# Nanobody variants against a Bacillaceae DUF3889 domain-containing protein

Target: MNRILILLLLCLPAVLVQEQTQASAEAHVQSYEEYGRVAMKKTMEKYPGAQITDYLHVGKKTKGIISTETFKLVLKERGKTFEIFVYVEYNEKTKKVTNVTFKDA

Starting nanobody, numbered sequentially along the chain: QVQLVESGGGLVQPGGSLRLSCAASGSTFRFLLMGWYRQAPGEQRESVASMNKRGQAKYADSVKGRFTISRDNAKNTVALQMNSLKPEDTAVYYCHAFTYVRGELLDYWGQGTQVTVSS

Backbone model:
């Protein structure tokens, strides 16, 4: 009996802390930020020697069921700095990314 | 340990002004983005304003022309000047910052500060 009560008490604090942290973080994230993460990941795949040094969410455009989030990233590679636009297309119903494209700024 | 601490919330009459401040401590780096979100009871949190390292700002349509975001990179602080406040601006306002390091996005959130606009 005493061993079960000790285990329950130890588990309660850990569960509460983890649940609060997870719920707070998930509740705070905006949808365009998830696509910003996609944009950064795809950018590092395209420019594996670069580092992202600045970030701007430019805006969202929707045509029919397809939305495009646009980001402007500043990259540094071997001491040189350049800017790119990253376009993340997704289906509004499924929220799945359908395309990622790039344009030099 | 990175911590974001908001201040400057309170009760104000419609048409009034408030200035929110947020200080980041425990960081040895500057964030890619700092900004403000708000959440009214029973609603989802929404972006209000954000600013990148170079001082380029983005605003929600509902606050354009009334709110001004500013950022001090040396002090790792962000502020929101809120003018011409309306009852619909009533919410908890949260400071937000993020950076991207080695394929990992690191988000930080403040505890929130209440803004109440009521006659």
């Amino acid at each position: 009996m005493n061993r079960i009560l000790i285990l329950l008490l130890l588990c309660l604090p850990a569960v509460l802390v983890q649940e609060q942290t997870q719920a707070s973080a998930e509740a705070h994230v905006q949808s365009y930020e998830e696509y910003g993460r996609v944009a950064m990941k795809k950018t590092m795949e395209k420019y594996p020697g670069a580092q992202i040094t600045d970030y701007l969410h430019v805006g969202k455009k929707t045509k029919g069921i397809i939305s495009t989030e646009t980001f402007k990233l500043v990259l540094k590679e071997r001491g040189k700095t350049f800017e790119i636009f990253v376009y993340v297309e997704y289906n509004e119903k499924t929220k799945k990314v359908t395309n990622v494209t790039f344009k030099d700024a | 340990q990175v911590q974001l601490v908001e201040s400057g919330g309170g009760l104000v009459q419609p048409g009034g002004s408030l200035r929110l401040s947020c200080a980041a401590s425990g960081s040895t780096f500057r964030f890619l983005l700092m900004g403000w979100y708000r959440q009214a009871p029973g609603e989802q949190r929404e972006s209000v304003a954000s600013m990148n390292k170079r001082g380029q700002a983005k605003y929600a349509d509902s606050v354009k022309g009334r709110f001004t975001i500013s950022r001090d990179n040396a002090k790792n602080t962000v502020a929101l000047q809120m003018n011409s406040l309306k009852p619909e601006d009533t919410a908890v306002y949260y400071c937000h910052a993020f950076t991207y390091v080695r394929g990992e996005l690191l988000d930080y959130w403040g505890q929130g500060t209440q803004v109440t606009v009521s006659s």

All structures and binding changes here are computed predictions, with no confirmation by measurement.

## 1. N52T

By the score, N52T is level with the starting design, which remains the reference. Binder Asn52 in CDR2 rests against target Asp54, whereas threonine meets the neighboring Tyr55. The pose shifts: binder Lys53 loses its backbone hydrogen bond to Asp54, while new ones form to target Tyr32 and His57. These changes may cancel.

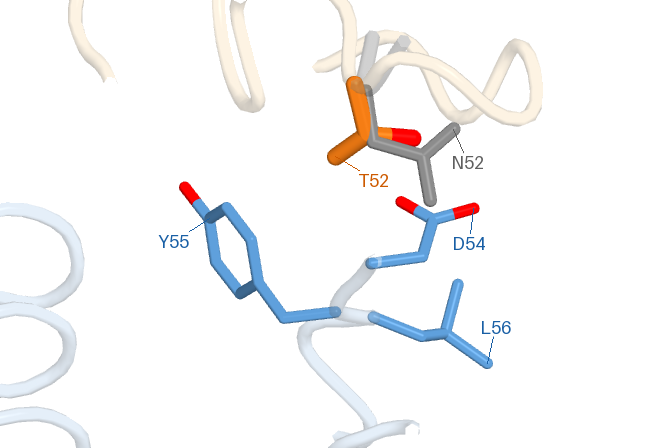
N52T near target Asp54, Tyr55 and Leu56, with the old side chain gray, the new one orange and target residues blue. Each close-up shows one of several predicted models, with close polar atoms joined by dashes; the description keeps to bonds found in a majority of the models.

## 2. L32Y, H96N, Y100I, D107W

This variant is far inferior by the score and has no reliable pose. In the reference, binder Leu32 touches target Thr53 and Asp54, and binder His96 grazes Glu33. Binder Tyr100 covers target Met40, Met44 and Ile52, while binder Asp107 forms a salt bridge with Arg37. No single substitution can be blamed.

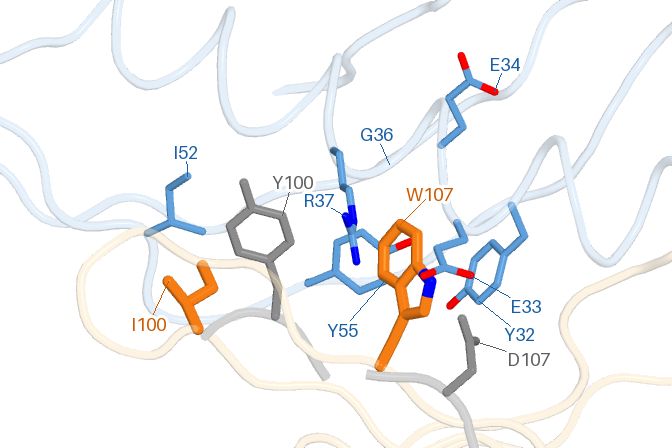
D107W and Y100I near target Glu33, Arg37, Ile52 and Tyr55.

## 3. N52D, R54Y, Y100Q, D107Y

Together, these substitutions are predicted to destabilize the complex, and the pose is uncertain. They put an acid near target Asp54, remove the charges that pair with target Asp54, Glu83 and Arg37, and offer polar glutamine to the methionine patch. Any of these could contribute.

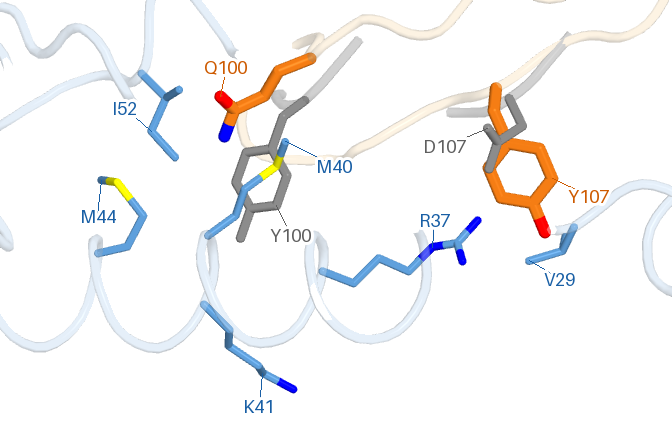
D107Y and Y100Q laid onto the earlier design's pose, near target Arg37, Met40, Met44 and Ile52.

## 4. N52G

N52G is inferior by the score, with no dependable pose. Glycine removes the side chain that lies against target Asp54 and may loosen CDR2. Since threonine is tolerated, the position seems to need a side chain, though not necessarily asparagine.

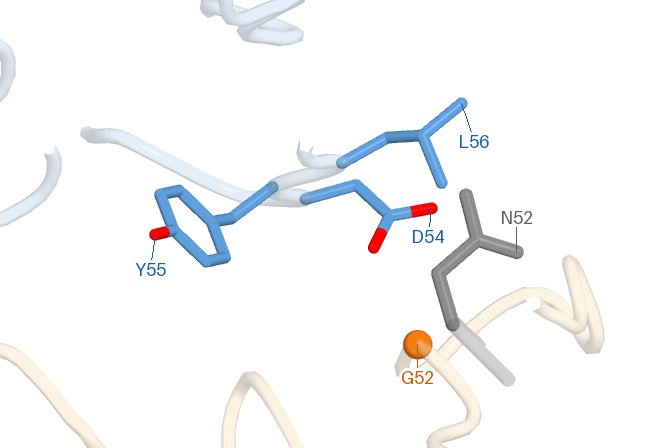
N52G near target Asp54, Tyr55 and Leu56.

## 5. F98K

F98K is predicted to destabilize the complex. Binder Phe98 in CDR3 sits against target Met40 and Tyr55, bridging a helix and a strand. The variant cannot be placed with confidence, but burying a charge on this largely nonpolar surface is probably costly.

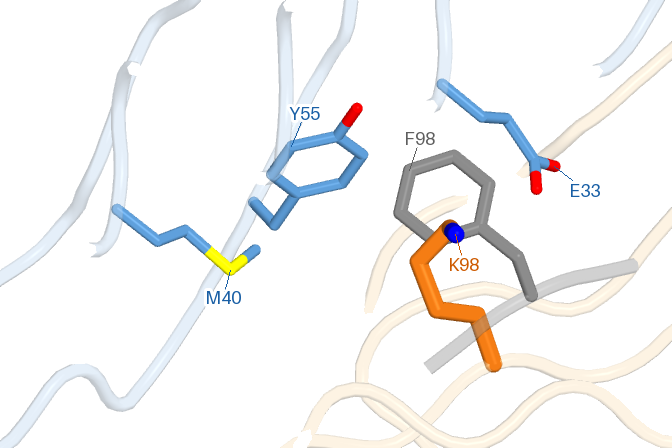
F98K near target Glu33, Met40 and Tyr55.

## 6. F98Y

The F98Y variant is inferior by the score and lacks a trustworthy pose. Tyrosine keeps the ring and adds only a hydroxyl, which suggests that the space by target Met40 and Tyr55 accepts extra length or polarity poorly.

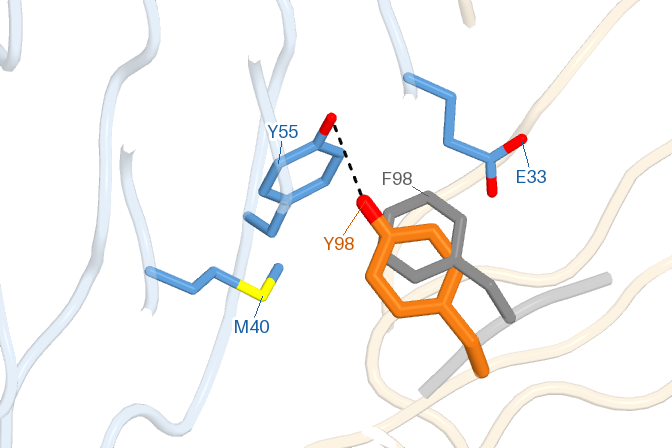
F98Y near target Glu33, Met40 and Tyr55.

## 7. Y100D

Y100D is predicted to destabilize the complex greatly, leaving no reliable pose. The binder's tyrosine covers target Met40, Met44 and Ile52. Short, charged aspartate probably can neither cover this hydrophobic patch nor find a partner within it.

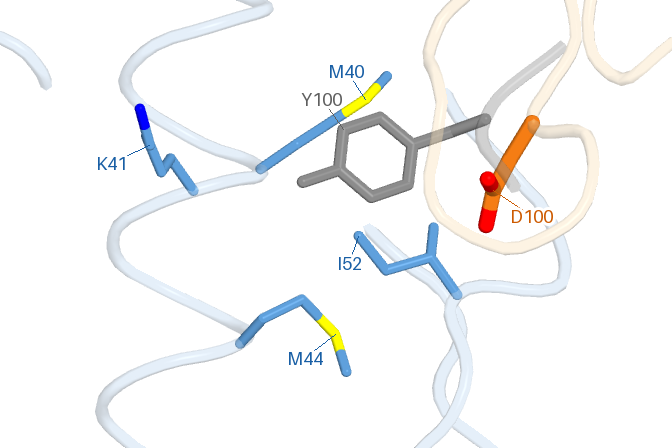
Y100D laid onto the earlier design's pose, near target Met40, Lys41, Met44 and Ile52.

## 8. K53R

K53R is superior by the score and becomes the reference. Like lysine, the binder's arginine hydrogen-bonds to the backbone of target Thr53 and, through its own backbone, to Asp54. Binder Lys58 gains a bond to the backbone of target His57. That may help, but the unchanged local contacts do not explain the gain.

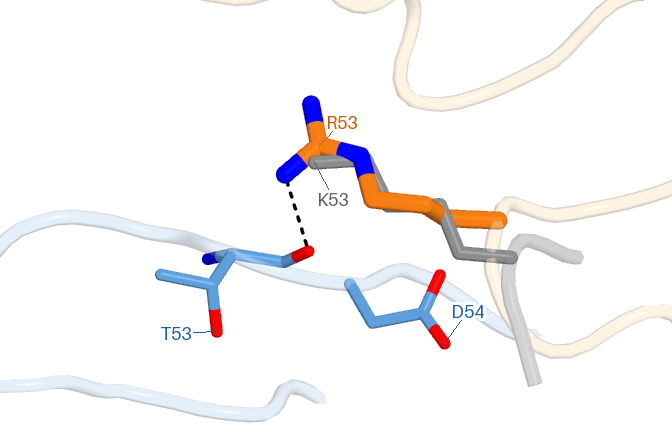
K53R beside target Thr53 and Asp54.

## 9. F98Y

With Arg53 in the binder, F98Y is predicted to destabilize the complex severely. Again no credible pose emerges, so the CDR2 change does not appear to ease the fit of a hydroxyl near target Met40 and Tyr55.

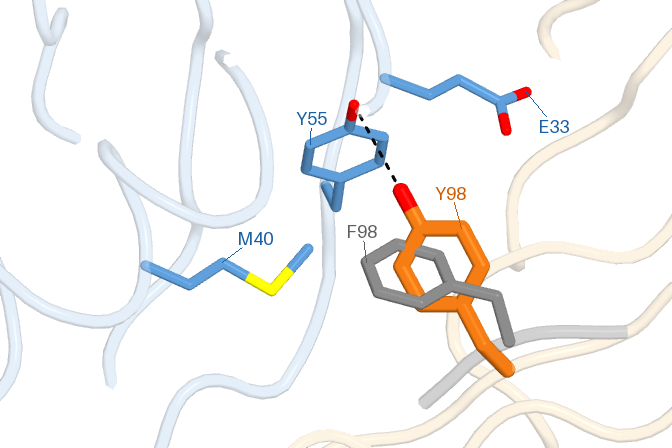
F98Y near target Glu33, Met40 and Tyr55.

## 10. Y100M

Y100M is predicted to stabilize the complex and joins K53R in the reference. Methionine keeps contact with target Met40 and Met44 but not Ile52, and binder Arg54 loses a backbone hydrogen bond to target Asp54. Lost contacts do not explain a gain, though a flexible, nonpolar chain may fit the two methionines better than a rigid ring.

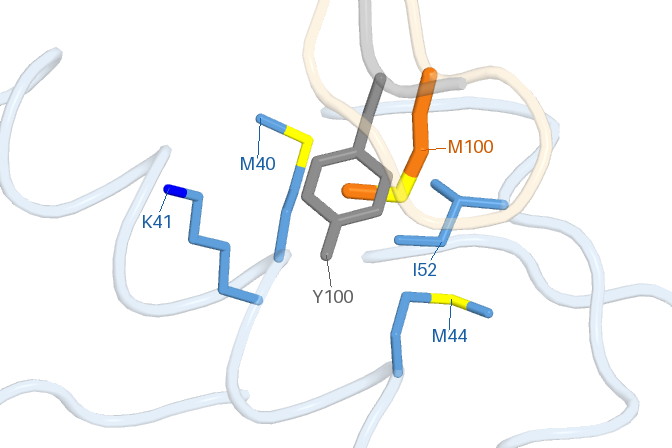
Y100M near target Met40, Lys41, Met44 and Ile52.

## 11. F98Y

Alongside binder Met100, F98Y is far inferior by the score, and its pose is unresolved. Removing the nearby ring at position 100 apparently does not help tyrosine replace phenylalanine against target Met40 and Tyr55.

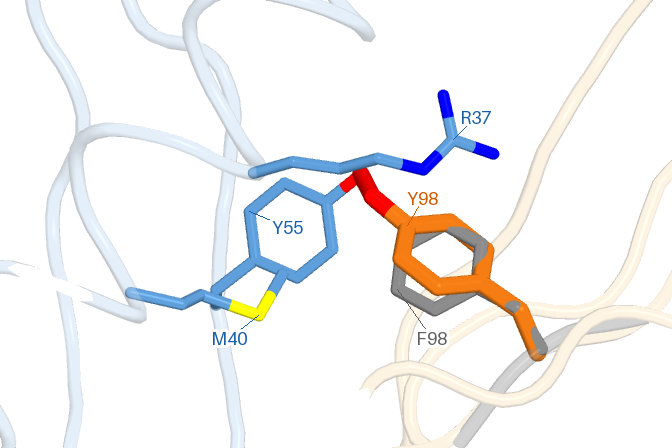
F98Y near target Arg37, Met40 and Tyr55.

## 12. K58F

A large destabilization of the complex is predicted for K58F. Binder Lys58 both lies against target His57 and hydrogen-bonds to it. Phenylalanine touches His57 and target Tyr32 but cannot form that bond, and binder Asn52 loses its bond to the target's Tyr55 backbone. The added packing seems a poor exchange.

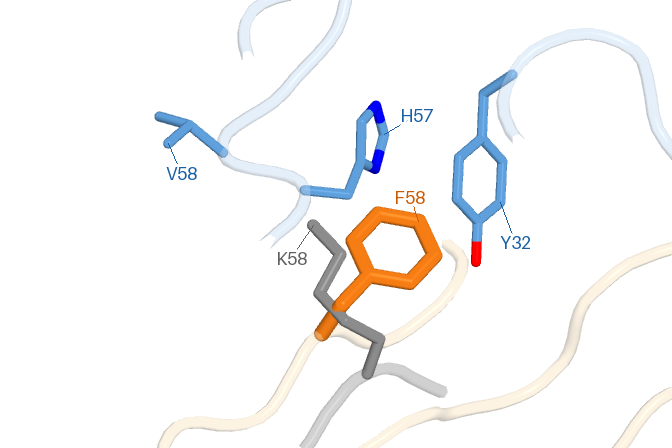
K58F near target Tyr32, His57 and Val58.

## 13. D107L

D107L is inferior by the score. Binder Asp107 pairs with target Arg37, while leucine only brushes Arg37 and target Gln22. Binder Leu105 also loses contact with target Lys41, although binder Leu32 gains one with Asp54. The missing salt bridge is the likeliest cause.

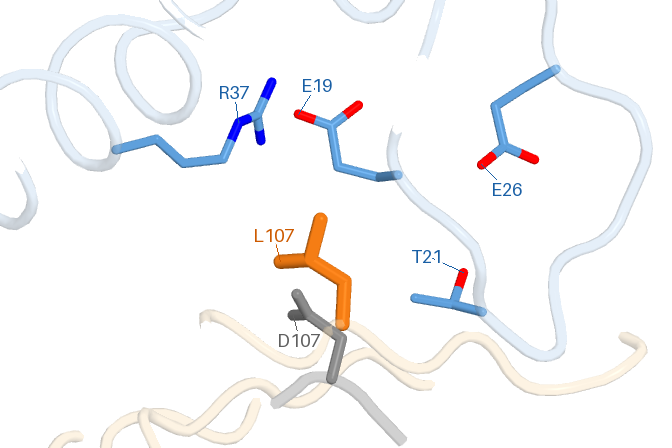
D107L near target Glu19, Thr21, Glu26 and Arg37.

## 14. R53S, R54S, F98V, L105I

This combination is predicted to stabilize the complex and becomes the reference.

In the binder's CDR2, Ser53 keeps the bonds to target Thr53 and Asp54 and adds another to Asp54. Ser54 hydrogen-bonds to the same aspartate, giving up arginine's salt bridges with target Asp54 and Glu83 but also its unfavorable closeness to target Lys72.

In CDR3, Val98 leaves target Met40 and Tyr55 and only skims Arg37, while Ile105 retains leucine's contacts with target Arg37, Met40 and Lys41. Short hydroxyl donors plausibly suit Asp54, but none of the four substitutions can be credited alone.

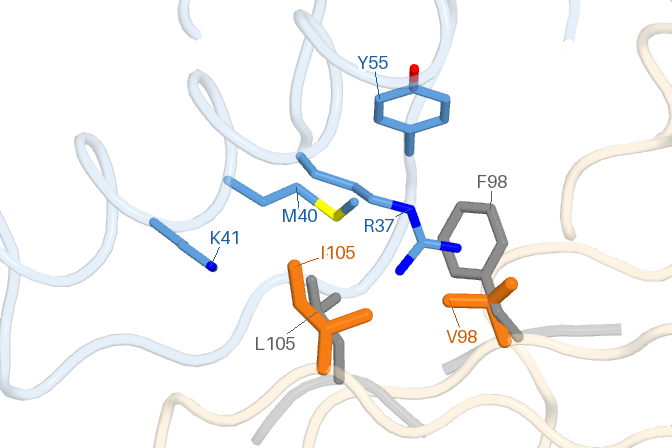
L105I and F98V near target Arg37, Met40, Lys41 and Tyr55.

## 15. K58F

On the new reference, K58F is far inferior by the score. Phenylalanine touches target His57 and Val58 but forfeits lysine's hydrogen bonds to the His57 side chain and backbone. The pose shifts, breaking bonds from binder Ser47 to target Glu33 and from binder Ser53 to target Thr53, and bringing binder Asp107 near the like-charged Glu33. New bonds from binder Asn52 and His96 apparently do not compensate.

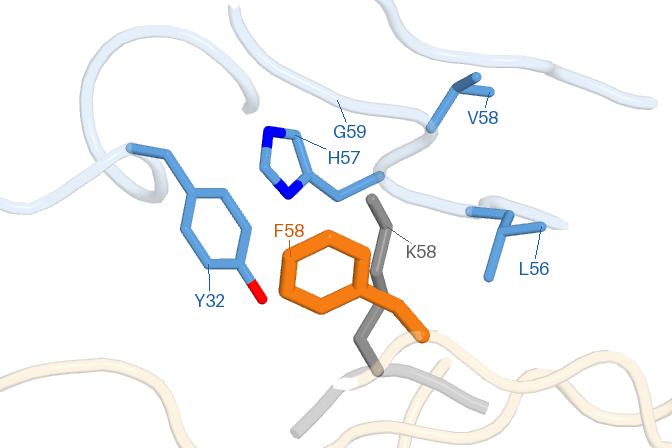
K58F near target Tyr32, Leu56, His57 and Val58.

## 16. V98Y

V98Y is predicted to destabilize the complex sharply. Where valine hardly reaches the target, tyrosine contacts target Met40 and hydrogen-bonds to Tyr55. However, binder Ile105 loses Met40 and binder Ser47 loses its bond to target Glu33. Tyrosine may win its own contacts by displacing others, consistent with its poor showing in place of phenylalanine.

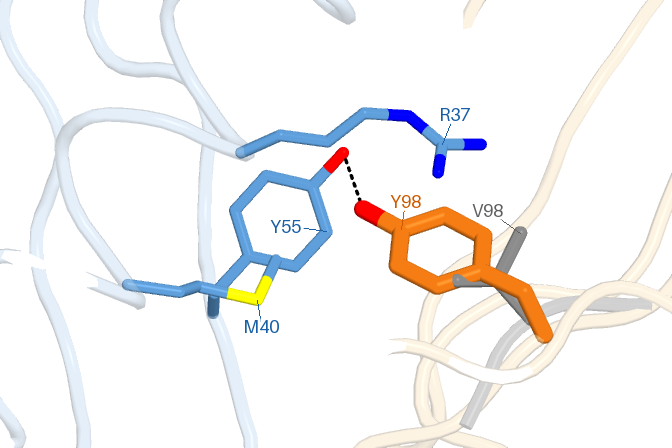
V98Y with the old binder laid onto the new pose, near target Arg37, Met40 and Tyr55.

## 17. I105Q

I105Q is far inferior by the score and yields no convincing pose. Binder Ile105 lies along the target helix at Arg37, Met40 and Lys41. Although two of these are charged, their long carbon stems and the methionine probably suit a hydrophobic partner better than an amide.

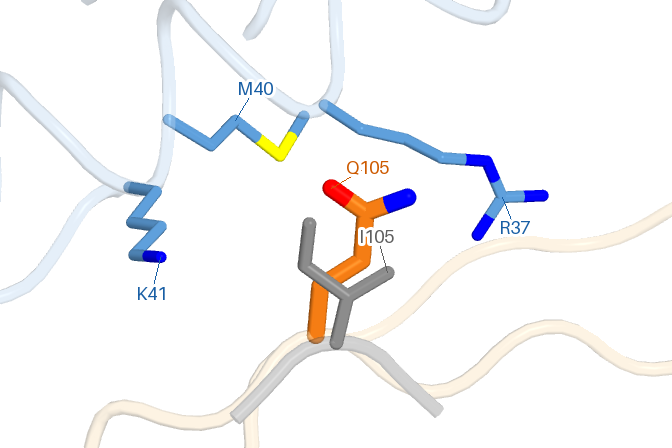
I105Q near target Arg37, Met40 and Lys41.

## What the predictions favor

The best design is variant 14, which differs from the start by K53S, R54S, F98V, Y100M and L105I. It is far superior to the start by the score, and its modelled interface is moderately confident.

Final sequence: QVQLVESGGGLVQPGGSLRLSCAASGSTFRFLLMGWYRQAPGEQRESVASMNSSGQAKYADSVKGRFTISRDNAKNTVALQMNSLKPEDTAVYYCHAVTMVRGEILDYWGQGTQVTVSS

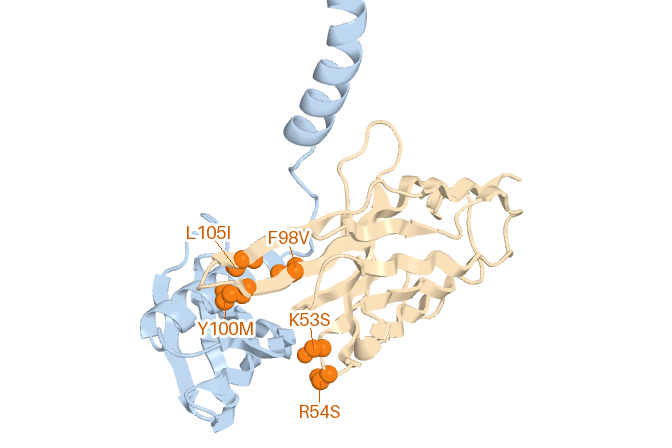
The whole final complex, with the target pale blue, the binder pale orange and side chains that differ from the start as orange spheres.

On the target helix, the predictions favor hydrophobic cover. Binder Met100 meets target Met40, Met44 and, in the final model, Ile52, while binder Ile105 lies on Arg37, Met40 and Lys41. An acid at binder position 107 pairs with Arg37. Position 98 accepts nonpolar phenylalanine or, within the combined variant, valine.

Along the target strand, they favor hydrogen bonding. Binder Ser53 and Ser54 engage target Asp54, binder Asn52 bonds to the Tyr55 backbone, and binder Lys58 holds His57. The serines are supported only as part of the combination.

Other contacts are not tested individually. Binder Leu32 and Leu33 rest on target Ile52, Thr53 and Tyr55. In the framework, Tyr37 and Ser47 bond to target Glu33, and Arg45 and Ser47 pair with the backbone of target His28.

The predictions argue against glycine at binder position 52, phenylalanine at 58, tyrosine or lysine at 98, aspartate at 100, glutamine at 105 and loss of the acid at 107.